# Fitting a minibinder to signal peptidase I

This site on signal peptidase I from Paenibacillus cremeus poses a mixed chemical problem. Its greasy side chains favor burial, yet they lie beside charged groups and histidines that need water or polar partners. The starting binder meets this surface with 63 residues and two helices.

Target sequence: MQINPIALKRLLSDRGYIHVPSHGISMAPLIRSGDICRFVPIEKLSDLRVGDIILFISNSGDLVGHRYIGTTTREGNVLYVCKGDFNRDSDPPIQADQIIGRMISIRGSKIEIHMSSFWMKIWGSMIVNIPVLSILIQYSIRVKRKLRAMMIHDNEISQ

Starting binder: SDEEALEFLKLPLEELYFEVQELKRRIENGEDTEEVRGKYERFKEYYQIFKKAIEKLEEKMKQ

Structure prediction before any mutation:
Amino acid sequence: MQINPIALKRLLSDRGYIHVPSHGISMAPLIRSGDICRFVPIEKLSDLRVGDIILFISNSGDLVGHRYIGTTTREGNVLYVCKGDFNRDSDPPIQADQIIGRMISIRGSKIEIHMSSFWMKIWGSMIVNIPVLSILIQYSIRVKRKLRAMMIHDNEISQ
Amino acid sequence: SDEEALEFLKLPLEELYFEVQELKRRIENGEDTEEVRGKYERFKEYYQIFKKAIEKLEEKMKQ
């Protein structure tokens, strides 16, 4: 990964926000590929709440926006644990200096959704506290894709 | 991946470009304070850092 985390944190702190596009499906169904996500600085890590979506540099050097689900301790060090909403398993734990910022809004093609809203807080709580929910989401998406494929095939035959 | 990193950086870089131009305009129009000039120089630095990162990614992807 080629992104300088120190420069990115300085920009975010100095400017007050950044807008970045989401990629992939790891935060589906809430955040879809191409949605524009707005991140702000985290002034103190003690302000971070379980269920917040944070921007961080992964251990492999990738820039990732996933949901913060809690902490763990290894060899006396506090590490932060995140999870993509669509993913079954949590991410490898990260250190405090890998955390860049916190998401406050998502802008899709037509609407902007704020993370402070009642329904977004409920969704975050469900993802954090019901790990099997991500499996159910994956299953629902697979069924929907299969049904679409079957309907396309039937239409081709009937023409 | 390199393609994802490139796409991630393009929007912040574009926004930085316009902010740097706005700060330059404010200085030229008489708002030449230490605060505004300091921010102008810092944002130019951020812009150059991320522009170089994008250029490196673009060169790597051509090979």

All structures and binding effects here are computed, so they are plausible estimates rather than measurements. Each variant makes replacements in the working design, the best binder so far.

## 1. Ser1 to Asn, Leu16 to Trp

Q: The binder's terminal Ser1 grazes target Asp62, and its first-helix Leu16 rests on target Leu11. Do these replacements make it less effective at binding?

A: Yes, far less effective, by prediction. No reliable pose emerges. Tryptophan may be too bulky here, although its effect is not isolated.

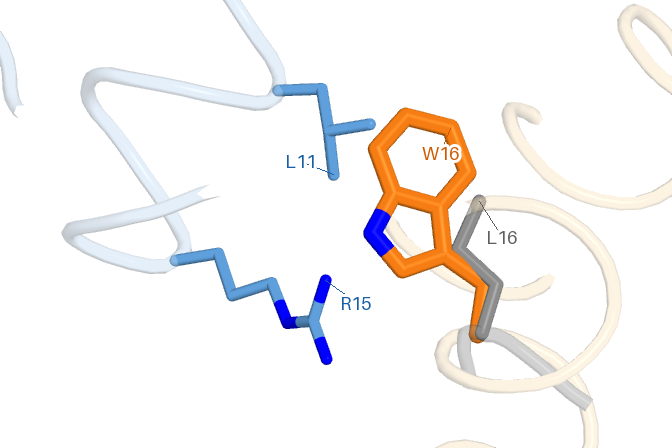
Leu16 to Trp, overlaid on the earlier pose near target Leu11 and Arg15, with the old side chain gray, the new orange and target residues blue. Dashes in these pictures mark polar contacts in a single prediction; the text counts only contacts that most of the models share.

## 2. Phe8 to Ile, Glu19 to Asp

Q: On the binder's first helix, Phe8 contacts target Val20 and Leu63, while Glu19 pairs with target Arg15. Would this variant bind less well than the working design?

A: No, it is predicted to bind better, and both replacements carry forward. Ile8 meets target His23, the shorter Asp19 keeps the salt bridge, and binder Phe50 and Ala53 gain target Ile3, though Phe50 leaves target Ala7. Smaller side chains may let the helices settle differently.

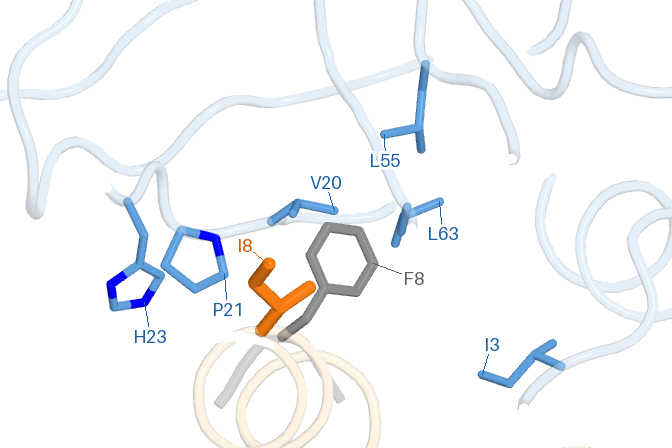
Phe8 to Ile, with target Val20, His23 and Leu63.

## 3. Ile8 to Ala, Leu11 to Asp

Q: Binder Ile8 touches target His23, and binder Leu11 covers target His19, Pro21 and Ile36. Would this variant hurt the binder's grip?

A: Yes, modelled binding weakens sharply. Both new residues merely skim the target. Lost hydrocarbon and a charge facing a largely nonpolar patch are likely causes.

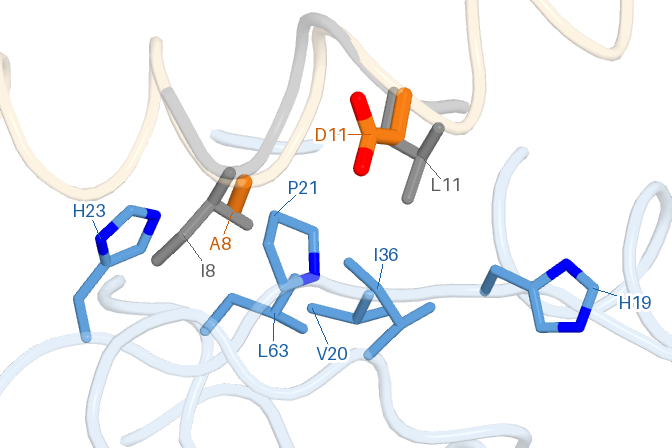
Ile8 to Ala and Leu11 to Asp, with target Pro21, His23 and Ile36.

## 4. Leu11 to Val, Glu15 to Ala

Q: Binder Leu11 covers target His19, Pro21 and Ile36. One turn along, Glu15 pairs with target Arg15 and hydrogen-bonds to target His19. Do these replacements reduce binding?

A: Yes, they reduce predicted binding. Val11 no longer reaches target Ile36, and Ala15 makes neither polar link. Either loss could contribute.

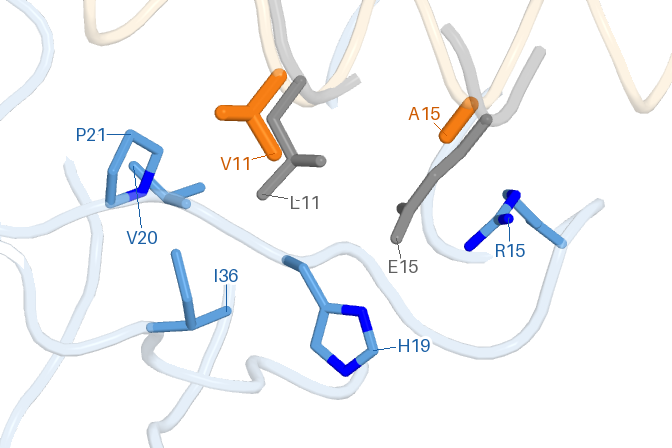
Leu11 to Val and Glu15 to Ala, with target Arg15, His19 and Ile36.

## 5. Leu11 to Ile, Tyr46 to Phe

Q: Binder Leu11 occupies that same patch. Second-helix Tyr46 lies against target Arg10, Leu11 and Asp14, hydrogen-bonding to the last. Is this variant expected to enhance or reduce affinity?

A: It is expected to reduce it greatly, with no dependable pose. Removing the hydroxyl may strand target Asp14, and isoleucine's earlier branching may fit poorly.

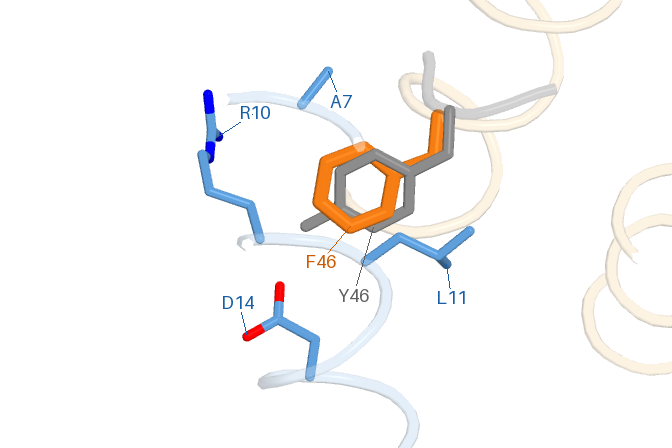
Tyr46 to Phe, with target Arg10, Leu11 and Asp14.

## 6. Arg42 to Met, Phe43 to Ala

Q: On the binder's second helix, Arg42 forms a salt bridge with target Asp14, and Phe43 leans on target Asp14 and Arg15. After these replacements, how well does it bind?

A: Probably far less well, as the prediction cannot place it reliably. Losing both a complementary charge and an aromatic surface may explain this.

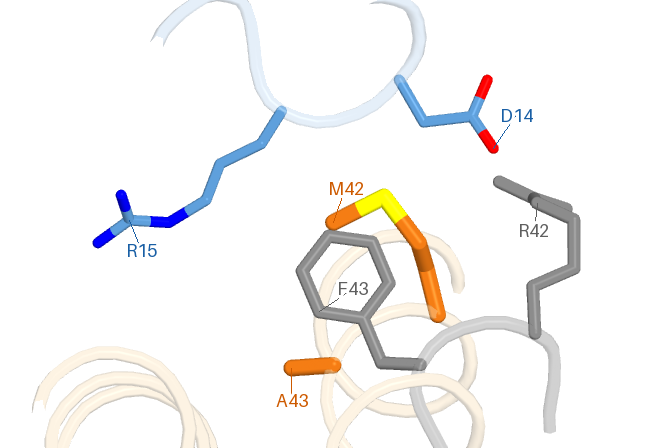
Arg42 to Met and Phe43 to Ala, with target Asp14 and Arg15.

## 7. Glu7 to Asp, Leu57 to His

Q: Binder Glu7 touches target His23, while Leu57, late in the second helix, has no consistent target partner. Do these replacements make the binder less effective?

A: No, it is predicted to be more effective, and both join the working design. Asp7 hydrogen-bonds to target His23, perhaps because the shorter chain positions its carboxylate better. Binder His57 and Leu6 meet target Met1, and binder Ile8 gains target Leu63, so the credit cannot be assigned.

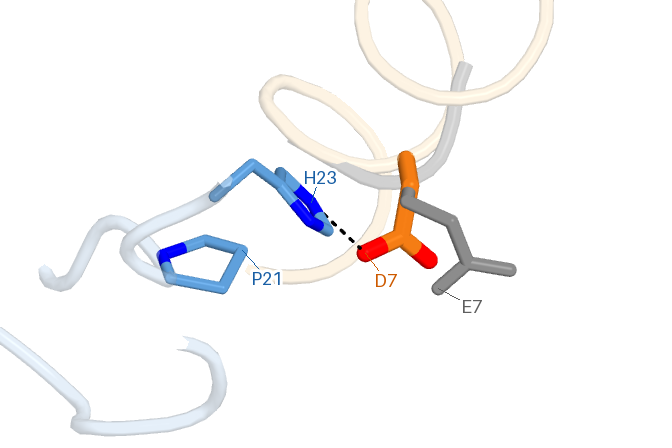
Glu7 to Asp, with target Pro21 and His23.

## 8. Glu15 to Ser, Tyr46 to His

Q: Binder Glu15 links to target Arg15 and His19, and binder Tyr46 to target Asp14. Would this variant bind less well than the working design?

A: Yes, far less well in the prediction, which yields no convincing pose. Both newcomers can hydrogen-bond but may be too short, and serine lacks the charge.

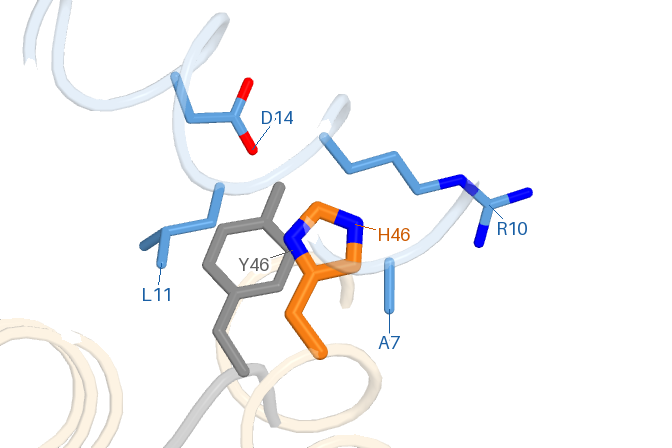
Tyr46 to His, with target Arg10, Leu11 and Asp14.

## 9. Leu11 to Met, Phe43 to Asn

Q: Binder Leu11 contacts target His19, Pro21 and Ile36, and binder Phe43 contacts target Asp14 and Arg15. Would this variant hurt the grip?

A: Yes, computed binding weakens greatly. Met11 keeps leucine's partners, but Asn43 has no steady contact and binder Asp7 loses its hydrogen bond. The missing ring is the likelier cause.

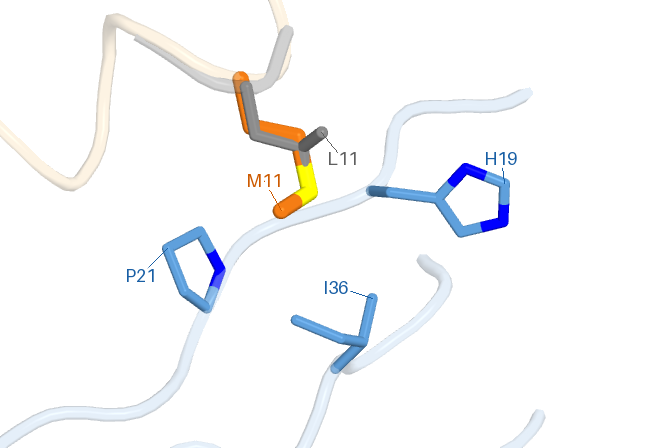
Leu11 to Met, with target His19, Pro21 and Ile36.

## 10. Asp7 to Val, Pro12 to Ser

Q: In the binder's first helix, Asp7 hydrogen-bonds to target His23, and Pro12 brushes target His19 and Val20. Do these replacements reduce binding?

A: Yes, predicted binding falls steeply. Val7 cannot make the bond, Ser12 finds no partner, and binder Leu11 loses target Ile36. These losses apparently outweigh new contacts with target Met1 and Ile3.

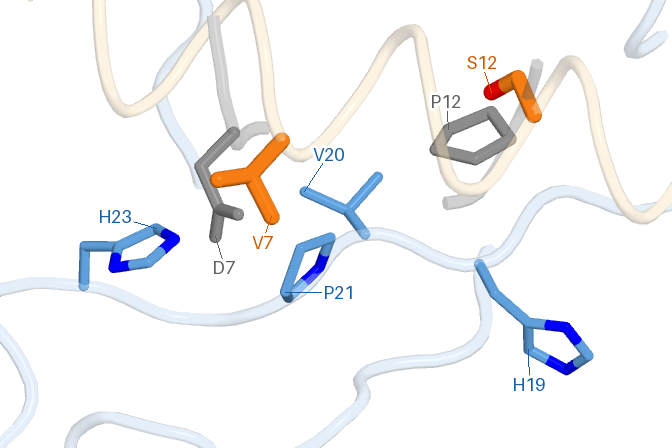
Asp7 to Val and Pro12 to Ser, with target His19 and His23.

## 11. Glu4 to Lys, Arg42 to Tyr

Q: Binder Glu4 rests against target His23, and binder Arg42 pairs with target Asp14. Should these replacements enhance or reduce affinity?

A: A large reduction is expected, and no trustworthy pose appears. Tyrosine cannot form the salt bridge, and the charge reversal at binder position 4 may add to the cost.

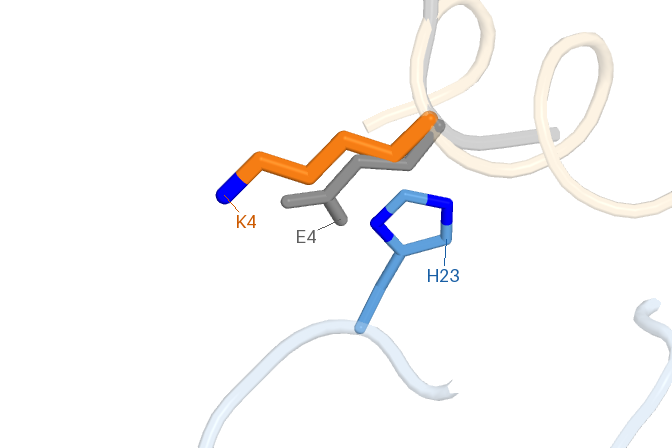
Glu4 to Lys, with target His23.

## 12. Leu11 to Phe, Pro12 to Ser

Q: Binder Leu11 sits on target His19, Pro21 and Ile36, while neighboring Pro12 grazes target His19 and Val20. How well does this variant bind?

A: Probably less well, according to the prediction. Phe11 keeps the same partners and Ser12 makes only glancing contact. Binder Ile8 loses target His23 and binder Phe50 loses target Ala7, suggesting a shifted fit.

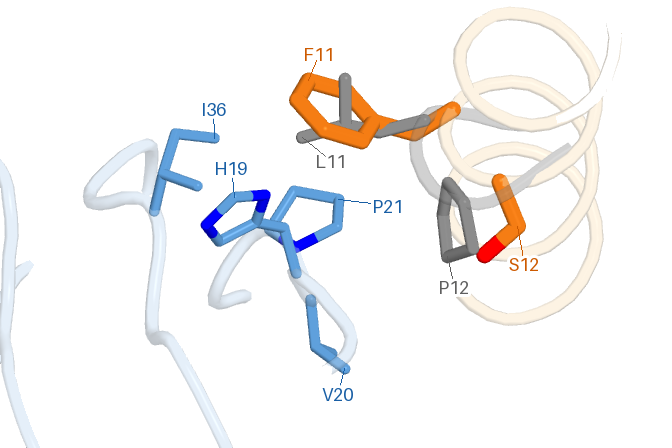
Leu11 to Phe and Pro12 to Ser, with target His19, Pro21 and Ile36.

## 13. Leu9 to Met, Phe50 to Tyr

Q: Binder Leu9 touches target Met1 and Ile3, while second-helix Phe50 nestles against target Ala7, Leu8 and Leu11. Do these replacements make binding less effective?

A: Yes, far less effective, as modelled. Met9 retains its partners. Tyr50 hydrogen-bonds to the backbone of target Asn4 and Leu8 but leaves target Leu11. The new bonds may not repay burying a hydroxyl and disturbing the packing.

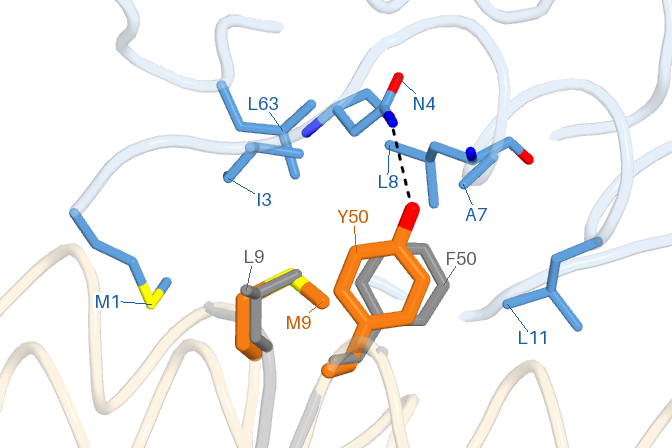
Leu9 to Met and Phe50 to Tyr, with target Ile3, Asn4, Leu8 and Leu11.

## 14. Asp7 to Ala, Ile8 to Phe

Q: Binder Asp7 hydrogen-bonds to target His23, and binder Ile8 contacts target His23 and Leu63. Would this variant bind less well than the working design?

A: Yes, it is predicted to bind less well. Phe8 adds target Val20, while Ala7 touches target His23 without bonding. The extra packing seemingly fails to compensate.

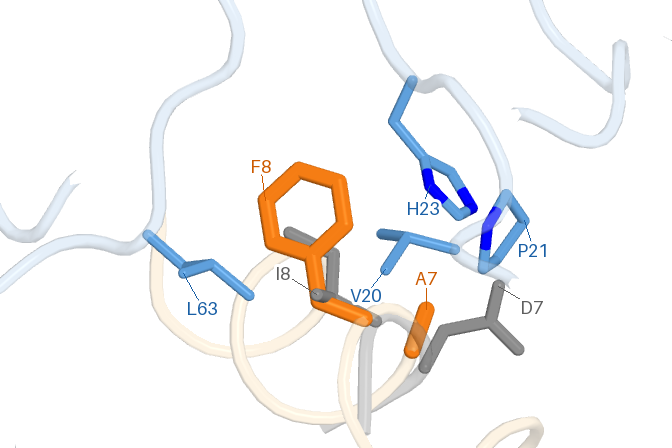
Asp7 to Ala and Ile8 to Phe, with target Val20, His23 and Leu63.

## 15. Pro12 to Gln, His57 to Leu

Q: Binder Pro12 skims target His19 and Val20, and binder His57 contacts target Met1. Would this variant hurt the grip?

A: No, the modelled grip improves, and both replacements are kept. Gln12 hydrogen-bonds to the backbone of target His19, while the restored Leu57 only grazes target Gln2. Binder Asp2 and Ala5 also engage that Gln2. Glutamine's reach may help, as may removing proline from a helix, though serine here accompanies no predicted gain.

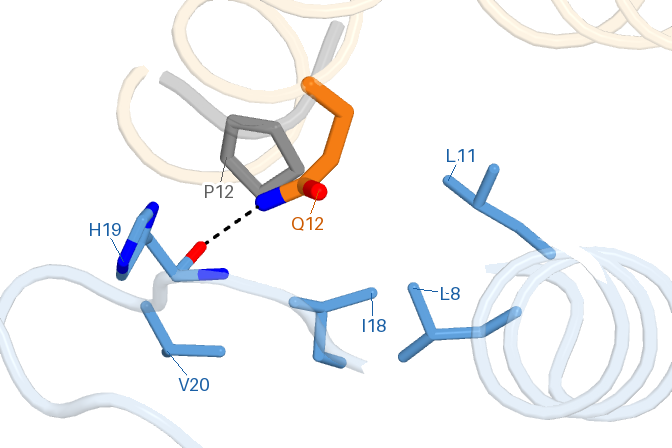
Pro12 to Gln, with target Ile18, His19 and Val20.

## 16. Ala5 to Ile, Phe43 to Ile

Q: Binder Ala5 touches target Gln2 and Ile3, and binder Phe43 lies against target Asp14 and Arg15. Do these replacements reduce binding?

A: Yes, predicted binding drops greatly. Ile5 keeps alanine's partners, but Ile43 loses steady contact and binder Asp2 loses its bond to target Gln2. Position 43 seems to need reach as well as hydrophobicity.

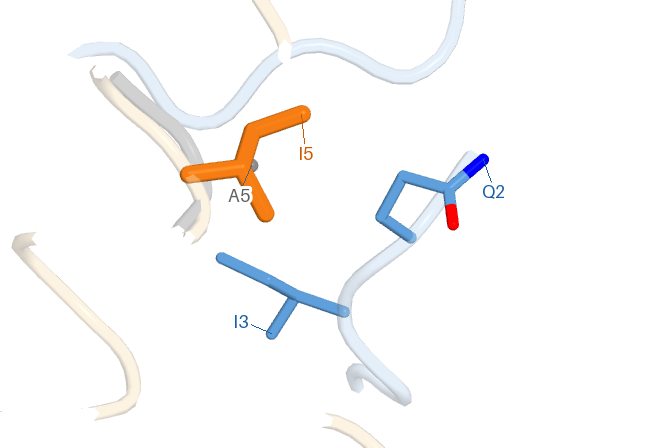
Ala5 to Ile, with target Gln2 and Ile3.

## What this target wants

Variant 15 is the best overall, with a confidently modelled interface and far better predicted binding than the start. It carries Glu7 to Asp, Phe8 to Ile, Pro12 to Gln and Glu19 to Asp.

Final binder: SDEEALDILKLQLEELYFDVQELKRRIENGEDTEEVRGKYERFKEYYQIFKKAIEKLEEKMKQ

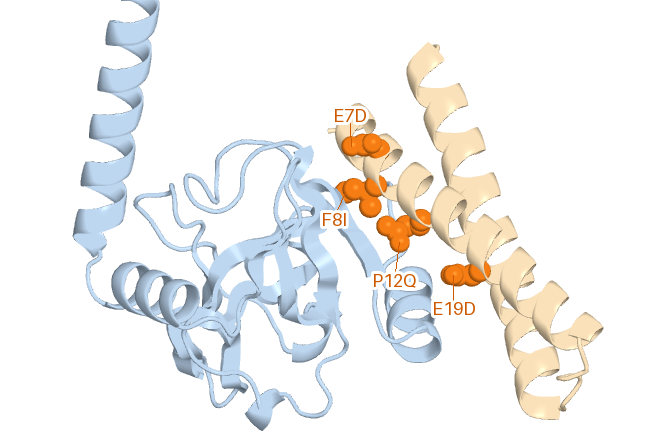
The final complex, with the target pale blue, the binder pale orange and side chains that differ from the start as orange spheres.

Because replacements come in pairs, single-position preferences are inferences. For packing, the predictions favor branched hydrocarbons on the binder's first helix: Ile8 against target Ile3, Val20, Pro21 and Leu63, and Leu11 against target His19, Pro21 and Ile36. On the second they favor aromatic Phe43, Tyr46 and Phe50 along the target's helix.

For polar contacts, they favor binder Asp7 at target His23, acidic Glu15 and Asp19 at target Arg15, and a long amide, Gln12, at the target His19 backbone. Binder Arg42 and the Tyr46 hydroxyl complement target Asp14.

They argue against removing these polar partners, reshaping or charging binder Leu11, enlarging Leu16 to tryptophan, dropping the Phe43 ring, or adding a hydroxyl to Phe50.